# A nanobody against a Planococcus sigma-70 region 2 protein

The target was an RNA polymerase sigma-70 region 2 domain-containing protein from Planococcus, possibly a single domain of it: MTTDGQLLERLKFRDRTALESIYDEYYLLLWKACYRKFNDQAECERVLTEVFRQLWECPQQFSGDRRLVFYLIECTNNTMARLKRETQCQ

The starting binder was a 117-residue nanobody: QWQLVESGGGLVQAGGSLRLSCTASGFTDDFPRMGWYRQTAGNEREWVAFITRKGKTLYADSVKGRFTISRDNAKNTVYLQMNSLKPEDTAVYYCAAKILLGPGRSWGQGTPVTVSS

Predicted complex (target, then binder):
Amino acid sequence: MTTDGQLLERLKFRDRTALESIYDEYYLLLWKACYRKFNDQAECERVLTEVFRQLWECPQQFSGDRRLVFYLIECTNNTMARLKRETQCQ
Amino acid sequence: QWQLVESGGGLVQAGGSLRLSCTASGFTDDFPRMGWYRQTAGNEREWVAFITRKGKTLYADSVKGRFTISRDNAKNTVYLQMNSLKPEDTAVYYCAAKILLGPGRSWGQGTPVTVSS
């Protein structure tokens, strides 16, 4: 069985199938959380595309003493706040 | 390059059922999140249901309990079983596939569904 820790290690070695497994496990949970706040499909797509881009580019930022889902939710929340500010300031 | 073909739309009376199909081609080994959206005239497309490669699902509140999304990976096909249909479900239904690390989303041509009262 593959744990979240094993998936993160594989991501550090650029294993795309580890990214797919994390996506399969967590994307819909993150979508639900994002949609409850934005109620806007296009914004949620932007947010989650950015979250998974960050996971792919910097997987070590999703490692630590907390479970992977915590870092994914935190990244989702931070990305939502950042993109909302950028949209409103324009 | 992904190609999506929807089928199964039509006219049905309220309370009836329809099953939509979406067959995908051009995918290699990454058949990622698939979903159904629908669109009424003058409005934006709204999501209806999502399914992941491994079968996890999520539904919009307006269809939860009435619609079921499923997939058959051997046939590269995604289905939307629509039960207890209401006139409010009248729309053009679109299949969509989301590219995991690439830009954008692929859409089918749409299949119209009309639910008469």
């Amino acid at each position: 069985m593959t744990t979240d820790g094993q998936l993160l290690e594989r991501l550090k070695f650029r294993d795309r199938t580890a990214l797919e497994s994390i996506y399969d496990e967590y994307y819909l949970l993150l979508w639900k959380a994002c949609y409850r706040k934005f109620n806007d499909q296009a914004e949620c797509e932007r947010v989650l595309t950015e979250v998974f881009r960050q996971l792919w580019e910097c997987p070590q930022q999703f490692s630590g003493d907390r479970r992977l889902v915590f870092y994914l939710i935190e990244c989702t929340n931070n990305t939502m706040a950042r993109l909302k500010r950028e949209t409103q300031c324009q | 390059q992904w190609q999506l073909v929807e089928s199964g739309g039509g006219l049905v009376q309220a309370g009836g059922s329809l099953r939509l199909s979406c067959t995908a081609s051009g995918f290699t080994d990454d058949f990622p999140r698939m979903g159904w959206y629908r669109q009424t005239a003058g409005n934006e497309r709204e999501w209806v249901a999502f399914i992941t490669r491994k079968g996890k699902t999520l539904y919009a509140d307006s269809v939860k309990g009435r619609f079921t999304i499923s997939r058959d990976n051997a046939k590269n096909t995604v289905y939307l079983q629509m039960n207890s249909l209401k006139p409010e479900d009248t729309a053009v239904y679109y299949c969509a596939a989301k590219i995991l690390l690439g830009p954008g989303r692929s859409w089918g041509q749409g299949t119209p569904v009309t639910v008469s009262s």

The site lay on the target's helices, where acidic Glu20, Asp24, Glu25 and Glu45 accompanied hydrophobic and aromatic Leu19, Tyr23, Tyr27, Leu28, Trp31 and Trp56. All three nanobody binding loops, CDR1 to CDR3, met this surface, as did part of the framework.

All structures and binding effects here were computed, not measured, and may be mistaken. Numbering is sequential along each chain and follows no antibody scheme. Each trial edited the running best, initially the starting binder.

## CDR2 and CDR1 along the acidic helix

In trial 1, modelling phenylalanine in place of Thr52 with arginine in place of Lys56 suggested much poorer binding. Thr52 had rested on target Leu28, while Lys56 had formed a salt bridge and a hydrogen bond with target Glu25. The variant had no reliable pose. Crowding by the ring was plausible, but neither edit was isolated, and both were dropped.

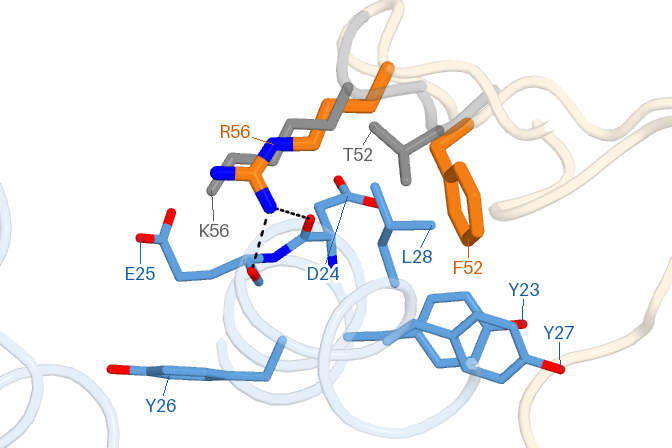
Phenylalanine in place of Thr52 and arginine in place of Lys56 near target Asp24, Glu25 and Leu28, with old side chains gray, new ones orange and target residues blue. In every panel, a dashed line is a polar contact in that particular model; the description keeps to bonds found in a majority of the models.

Trial 2 put threonine in place of both Asp30 and Leu58. Judged against the running best, its predicted hold was about the same. Position 30 no longer set a negative charge near target Glu20, and position 58 traded target Trp31 and Lys32 for Leu28. Framework hydrogen bonds to target Gln41 also disappeared. Gains and losses may have cancelled, and neither edit was kept.

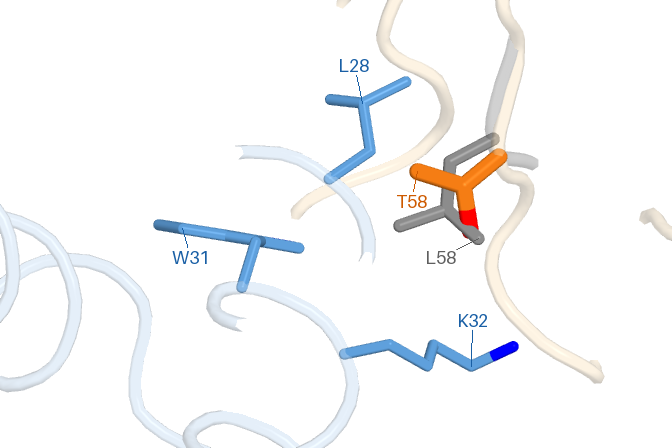
Threonine in place of Leu58, with target Leu28, Trp31 and Lys32.

## Around target Tyr23 and Leu19

With lysine in place of Arg33 and phenylalanine in place of Leu100, one would expect the trial 3 variant to bind more weakly. Phenylalanine kept leucine's partners, target Leu19, Glu20 and Tyr23. Lysine lost arginine's hydrogen bond to target Tyr27, salt bridge to Glu45 and contact with Leu28. Retaining a charge without its partners may have been costly, though the ring could also have contributed. Both edits were discarded.

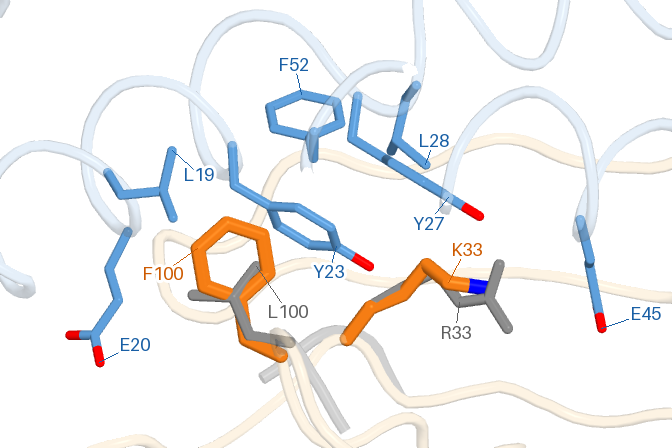
Lysine in place of Arg33 and phenylalanine in place of Leu100, with target Leu19, Tyr23, Tyr27 and Glu45.

Trial 4, glutamate in place of Leu101, was flagged as probably far looser than the running best in the predictions. Leucine had nestled against target Leu19 and Trp56, and the variant could not be placed confidently. Burying a carboxylate there would likely mean shedding water without compensation. Leucine stayed.

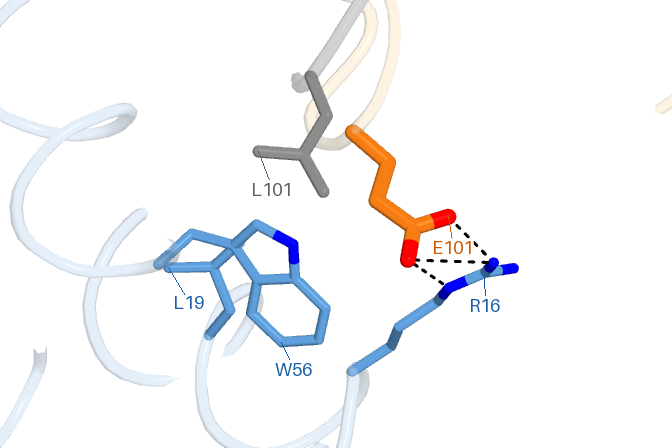
Glutamate in place of Leu101, with target Arg16, Leu19 and Trp56.

## CDR2, from target Asp24 to Trp31

Introduced in trial 5, histidine in place of Lys54 was a large setback for predicted binding. Lysine had lain against target Asp24, and no dependable pose emerged for histidine. Its stiff, mostly neutral ring may have fitted this spot less easily than a flexible chain. The edit was rejected.

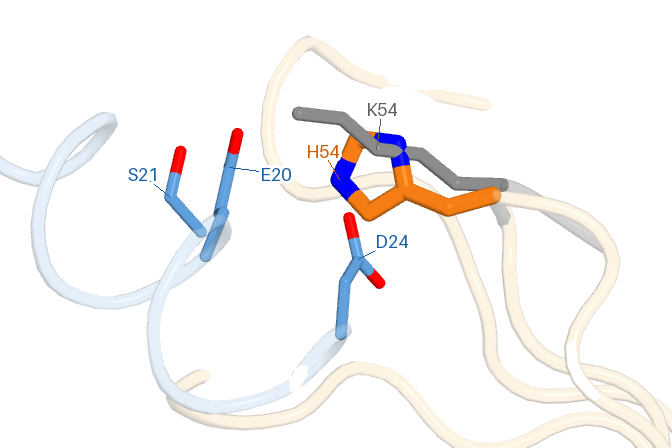
Histidine in place of Lys54, laid onto the earlier design's pose beside target Glu20, Ser21 and Asp24.

In trial 6, calculations on arginine in place of Lys54 with valine in place of Lys56 pointed to much poorer binding. The lysines had contacted target Asp24 and Glu25, respectively. The new geometry was uncertain, but valine could not replace the salt bridge to Glu25, and arginine added bulk. Either could have mattered, and neither was retained.

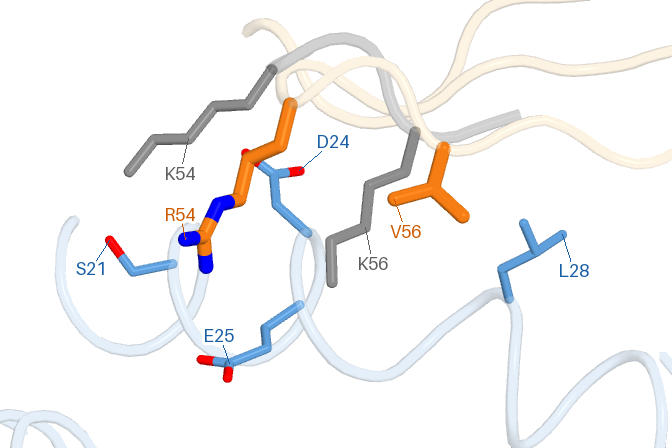
Arginine in place of Lys54 and valine in place of Lys56, with target Asp24, Glu25 and Leu28.

Trial 7 put methionine in place of Leu58, and its computed hold was looser than that of the running best. Leucine had packed against target Trp31 and Lys32. Methionine is also hydrophobic, and without a trustworthy pose the contacts did not explain the loss. Leucine remained.

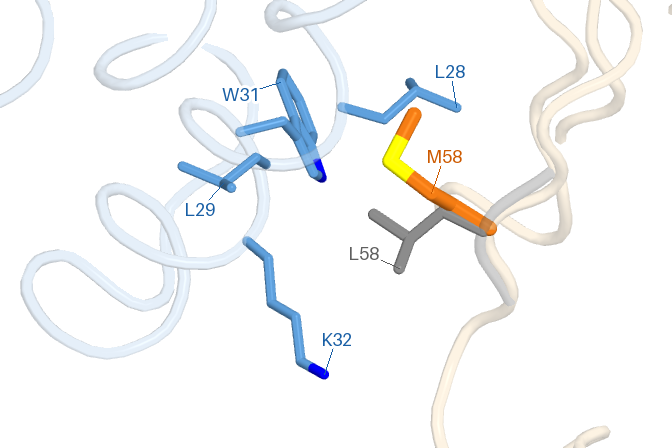
Methionine in place of Leu58, laid onto the earlier design's pose beside target Leu28, Trp31 and Lys32.

Given valine in place of Phe50 and tyrosine in place of Arg53, the trial 8 variant would be expected to bind far more weakly. Phe50 had covered target Leu28 and Trp31, and binder Arg53 had formed a salt bridge with target Asp24. No convincing complex emerged. Less hydrophobic surface and a lost charge were both possible causes, and the pair was dropped.

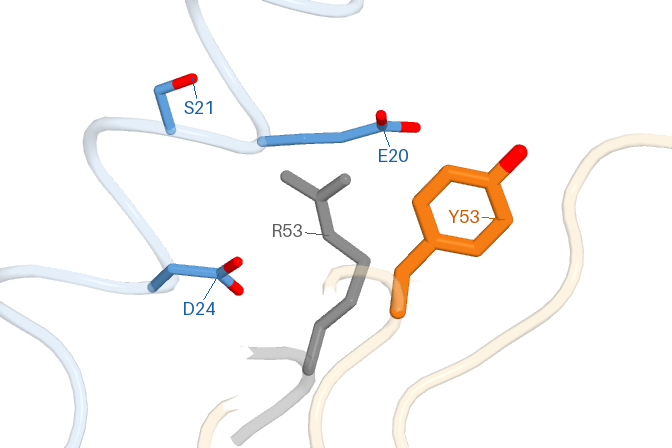
Tyrosine in place of binder Arg53, with target Glu20, Ser21 and Asp24.

In trial 9, histidine in place of Arg53 with tyrosine in place of Lys54 was a severe setback for modelled binding. Both original residues had touched target Asp24, whereas the variant's placement was unresolved. Two largely uncharged rings presumably suited this acidic patch poorly. The starting binder remained the running best.

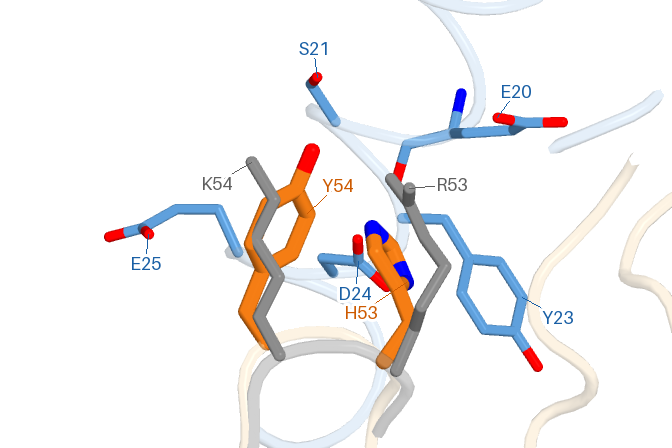
Histidine in place of Arg53 and tyrosine in place of Lys54, laid onto the earlier design's pose near target Glu20, Asp24 and Glu25.

## The surface around target Leu28

In trial 10, modelling leucine in place of Arg33 suggested better binding. Leucine kept the packing against target Tyr27 and Leu28, while giving up contact with Tyr23, the hydrogen bond to Tyr27 and the salt bridge to Glu45. Those polar bonds may never have repaid the cost of partly burying a charge, a reading consistent with the earlier lysine variant. Leu33 was carried forward.

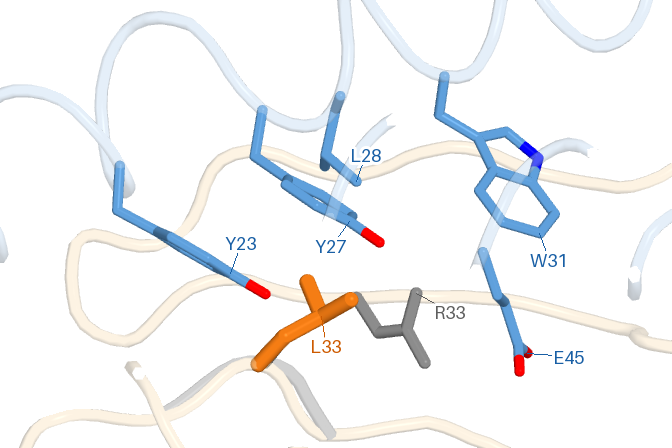
Leucine in place of Arg33, with target Tyr23, Tyr27, Leu28 and Glu45.

Trial 11 combined valine in place of Phe50 with lysine in place of Arg53. Against the new running best, its predicted hold was looser. Valine lost target Trp31 and only grazed Leu28. Binder Arg53 had by now formed salt bridges to target Glu20 and Asp24, and lysine kept only the former. New hydrogen bonds to target Asp24 apparently did not compensate, and neither edit was kept.

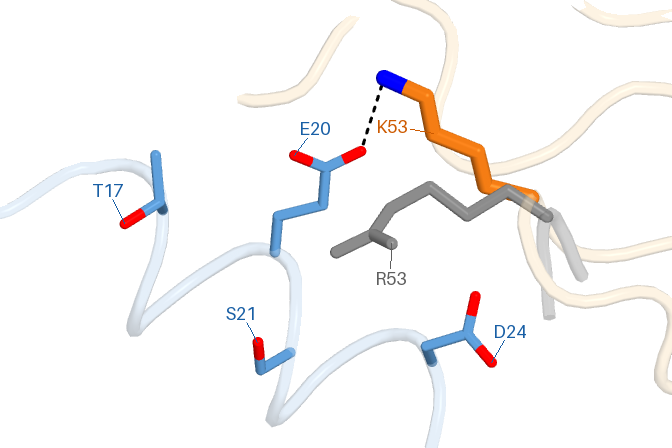
Lysine in place of binder Arg53, with target Glu20, Ser21 and Asp24.

With leucine in place of Phe50 alone, one would expect weaker binding in trial 12. Leucine still reached target Leu28 and Trp31, although binder Leu33 lost its contact with Leu28. A broad aromatic face probably filled this space better than a smaller aliphatic group, which also fitted both valine variants. Phe50 stayed.

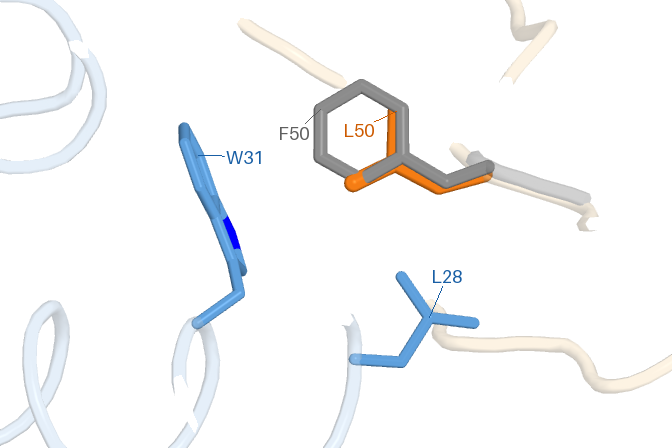
Leucine in place of Phe50, with target Leu28 and Trp31.

## The loops around target Tyr23 and Glu45

Trial 13, alanine in place of Pro32 with glycine in place of Lys54, was predicted to be tighter than the running best. Alanine met target Tyr23, where proline had made no lasting contact. Glycine replaced lysine's packing against target Asp24 with a backbone hydrogen bond. Binder Tyr37 gained target Gln41, while binder Leu33 lost target Leu28. Smaller, more flexible residues may have let the loops settle closer. Both edits were carried forward, their contributions unseparated.

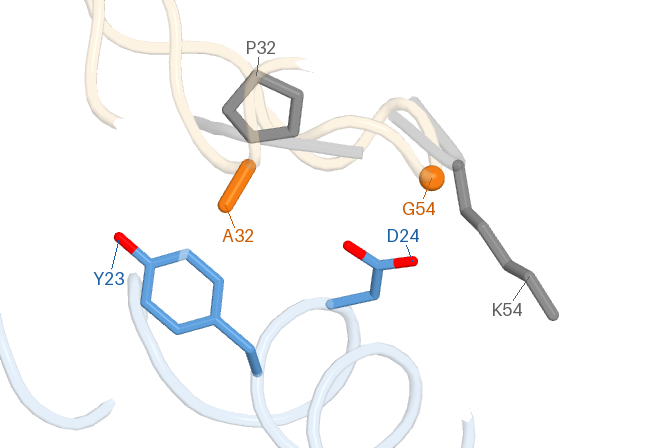
Alanine in place of Pro32 and glycine in place of Lys54, with target Tyr23 and Asp24.

Introduced together in trial 14, asparagine in place of Leu100 and serine in place of Arg105 were a setback for computed binding. Leucine had spanned target Arg16, Leu19, Glu20 and Tyr23, but asparagine held none of them steadily. Serine merely brushed target Glu45, arginine's salt-bridge partner, and binder Leu101 lost target Trp56. Both replacements seemed to offer too little contact, and both were dropped.

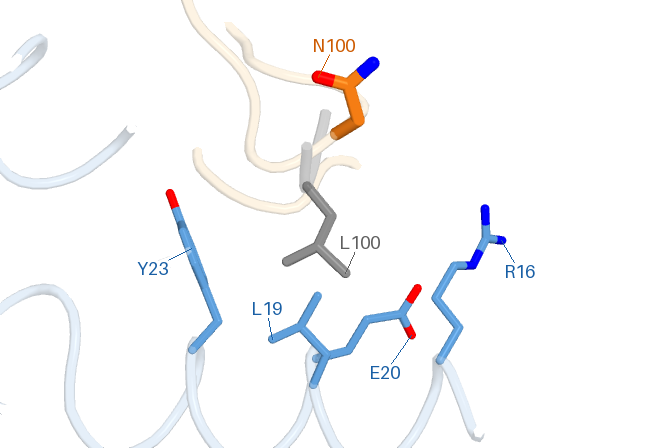
Asparagine in place of Leu100, with target Arg16, Leu19, Glu20 and Tyr23.

In trial 15, modelling glutamine in place of Thr52 with lysine in place of Arg105 suggested much poorer binding. Glutamine kept target Asp24 and Leu28 and added a hydrogen bond to Tyr23's backbone. Lysine preserved the salt bridge to target Glu45 but not the backbone hydrogen bond, and binder Leu100 lost target Arg16. These modest changes did not explain so large a loss. The pair was discarded.

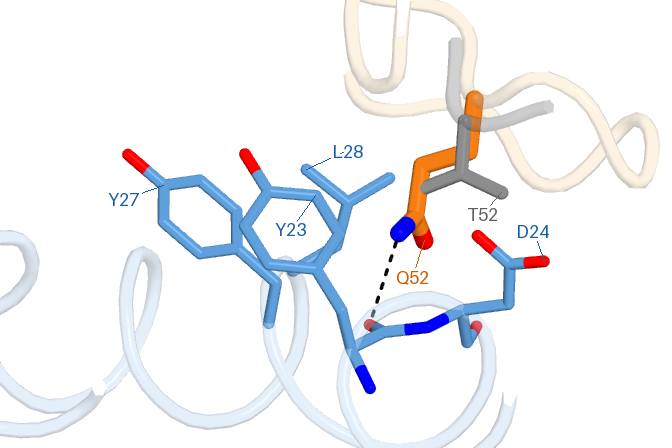
Glutamine in place of Thr52, with target Tyr23, Asp24, Tyr27 and Leu28.

Trial 16 put serine in place of Asp30, leaving the predicted hold neither clearly firmer nor looser. Neither residue engaged the target steadily, which suggested a tolerant position, although binder Leu100 again lost target Arg16. Asp30 stayed.

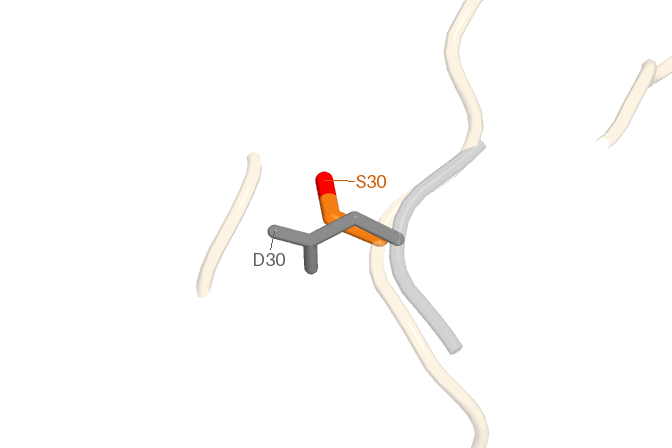
Serine in place of Asp30, with no target residue near enough to draw.

With proline in place of Phe31 and arginine in place of Ile99, the trial 17 variant would be expected to bind more tightly. Neither old residue had made lasting target contact. Proline made none either, and arginine only skimmed target Tyr23. However, binder Leu33 regained target Leu28, and binder Leu101 reached target Phe52. The benefit may therefore have come indirectly, through loop shape. Both edits were kept.

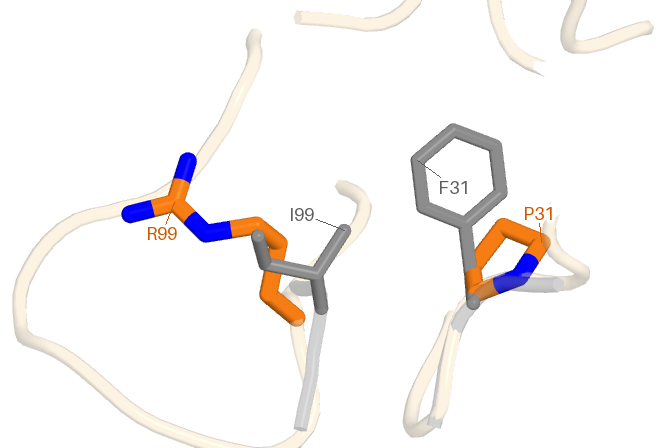
Proline in place of Phe31 and arginine in place of Ile99, with no target residue near enough to draw.

## The whole interface

The trial 17 design was the best overall, with far better predicted binding than the start and a confidently modelled interface. It carried Pro31, Ala32, Leu33, Gly54 and Arg99.

Its sequence was: QWQLVESGGGLVQAGGSLRLSCTASGFTDDPALMGWYRQTAGNEREWVAFITRGGKTLYADSVKGRFTISRDNAKNTVYLQMNSLKPEDTAVYYCAAKRLLGPGRSWGQGTPVTVSS

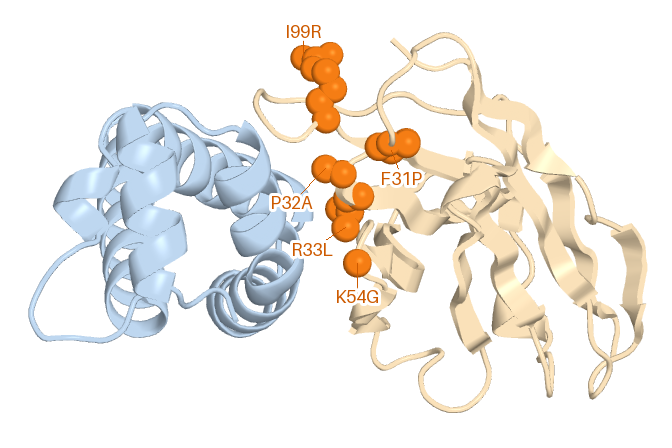
The final complex, with the target pale blue, the binder pale orange and side chains that differ from the start as orange spheres.

The predictions favored a hydrophobic center on the binder: leucine at 33 against target Tyr23, Tyr27 and Leu28, and an aromatic ring at 50 with leucine at 58 against target Leu28 and Trp31. Binder Leu100 and Leu101 covered the patch around target Leu19. Framework Trp47, never edited, lay against target Trp31, Tyr35 and Gln41.

Around that center, the favored design paired binder Arg53, Lys56 and Arg105 with target Glu20, Glu25 and Glu45, respectively. It had small residues at binder positions 32, 52 and 54, with Pro31 and Arg99 perhaps shaping the loops. These preferences were less certain because they rested mostly on paired edits.

The predictions argued against a charge at binder position 33, an acid at 101, a smaller side chain at 50, methionine at 58 and rings at 53 or 54. Overall, they favored nonpolar side chains on the target's hydrophobic surface and positive charges at its acidic edges.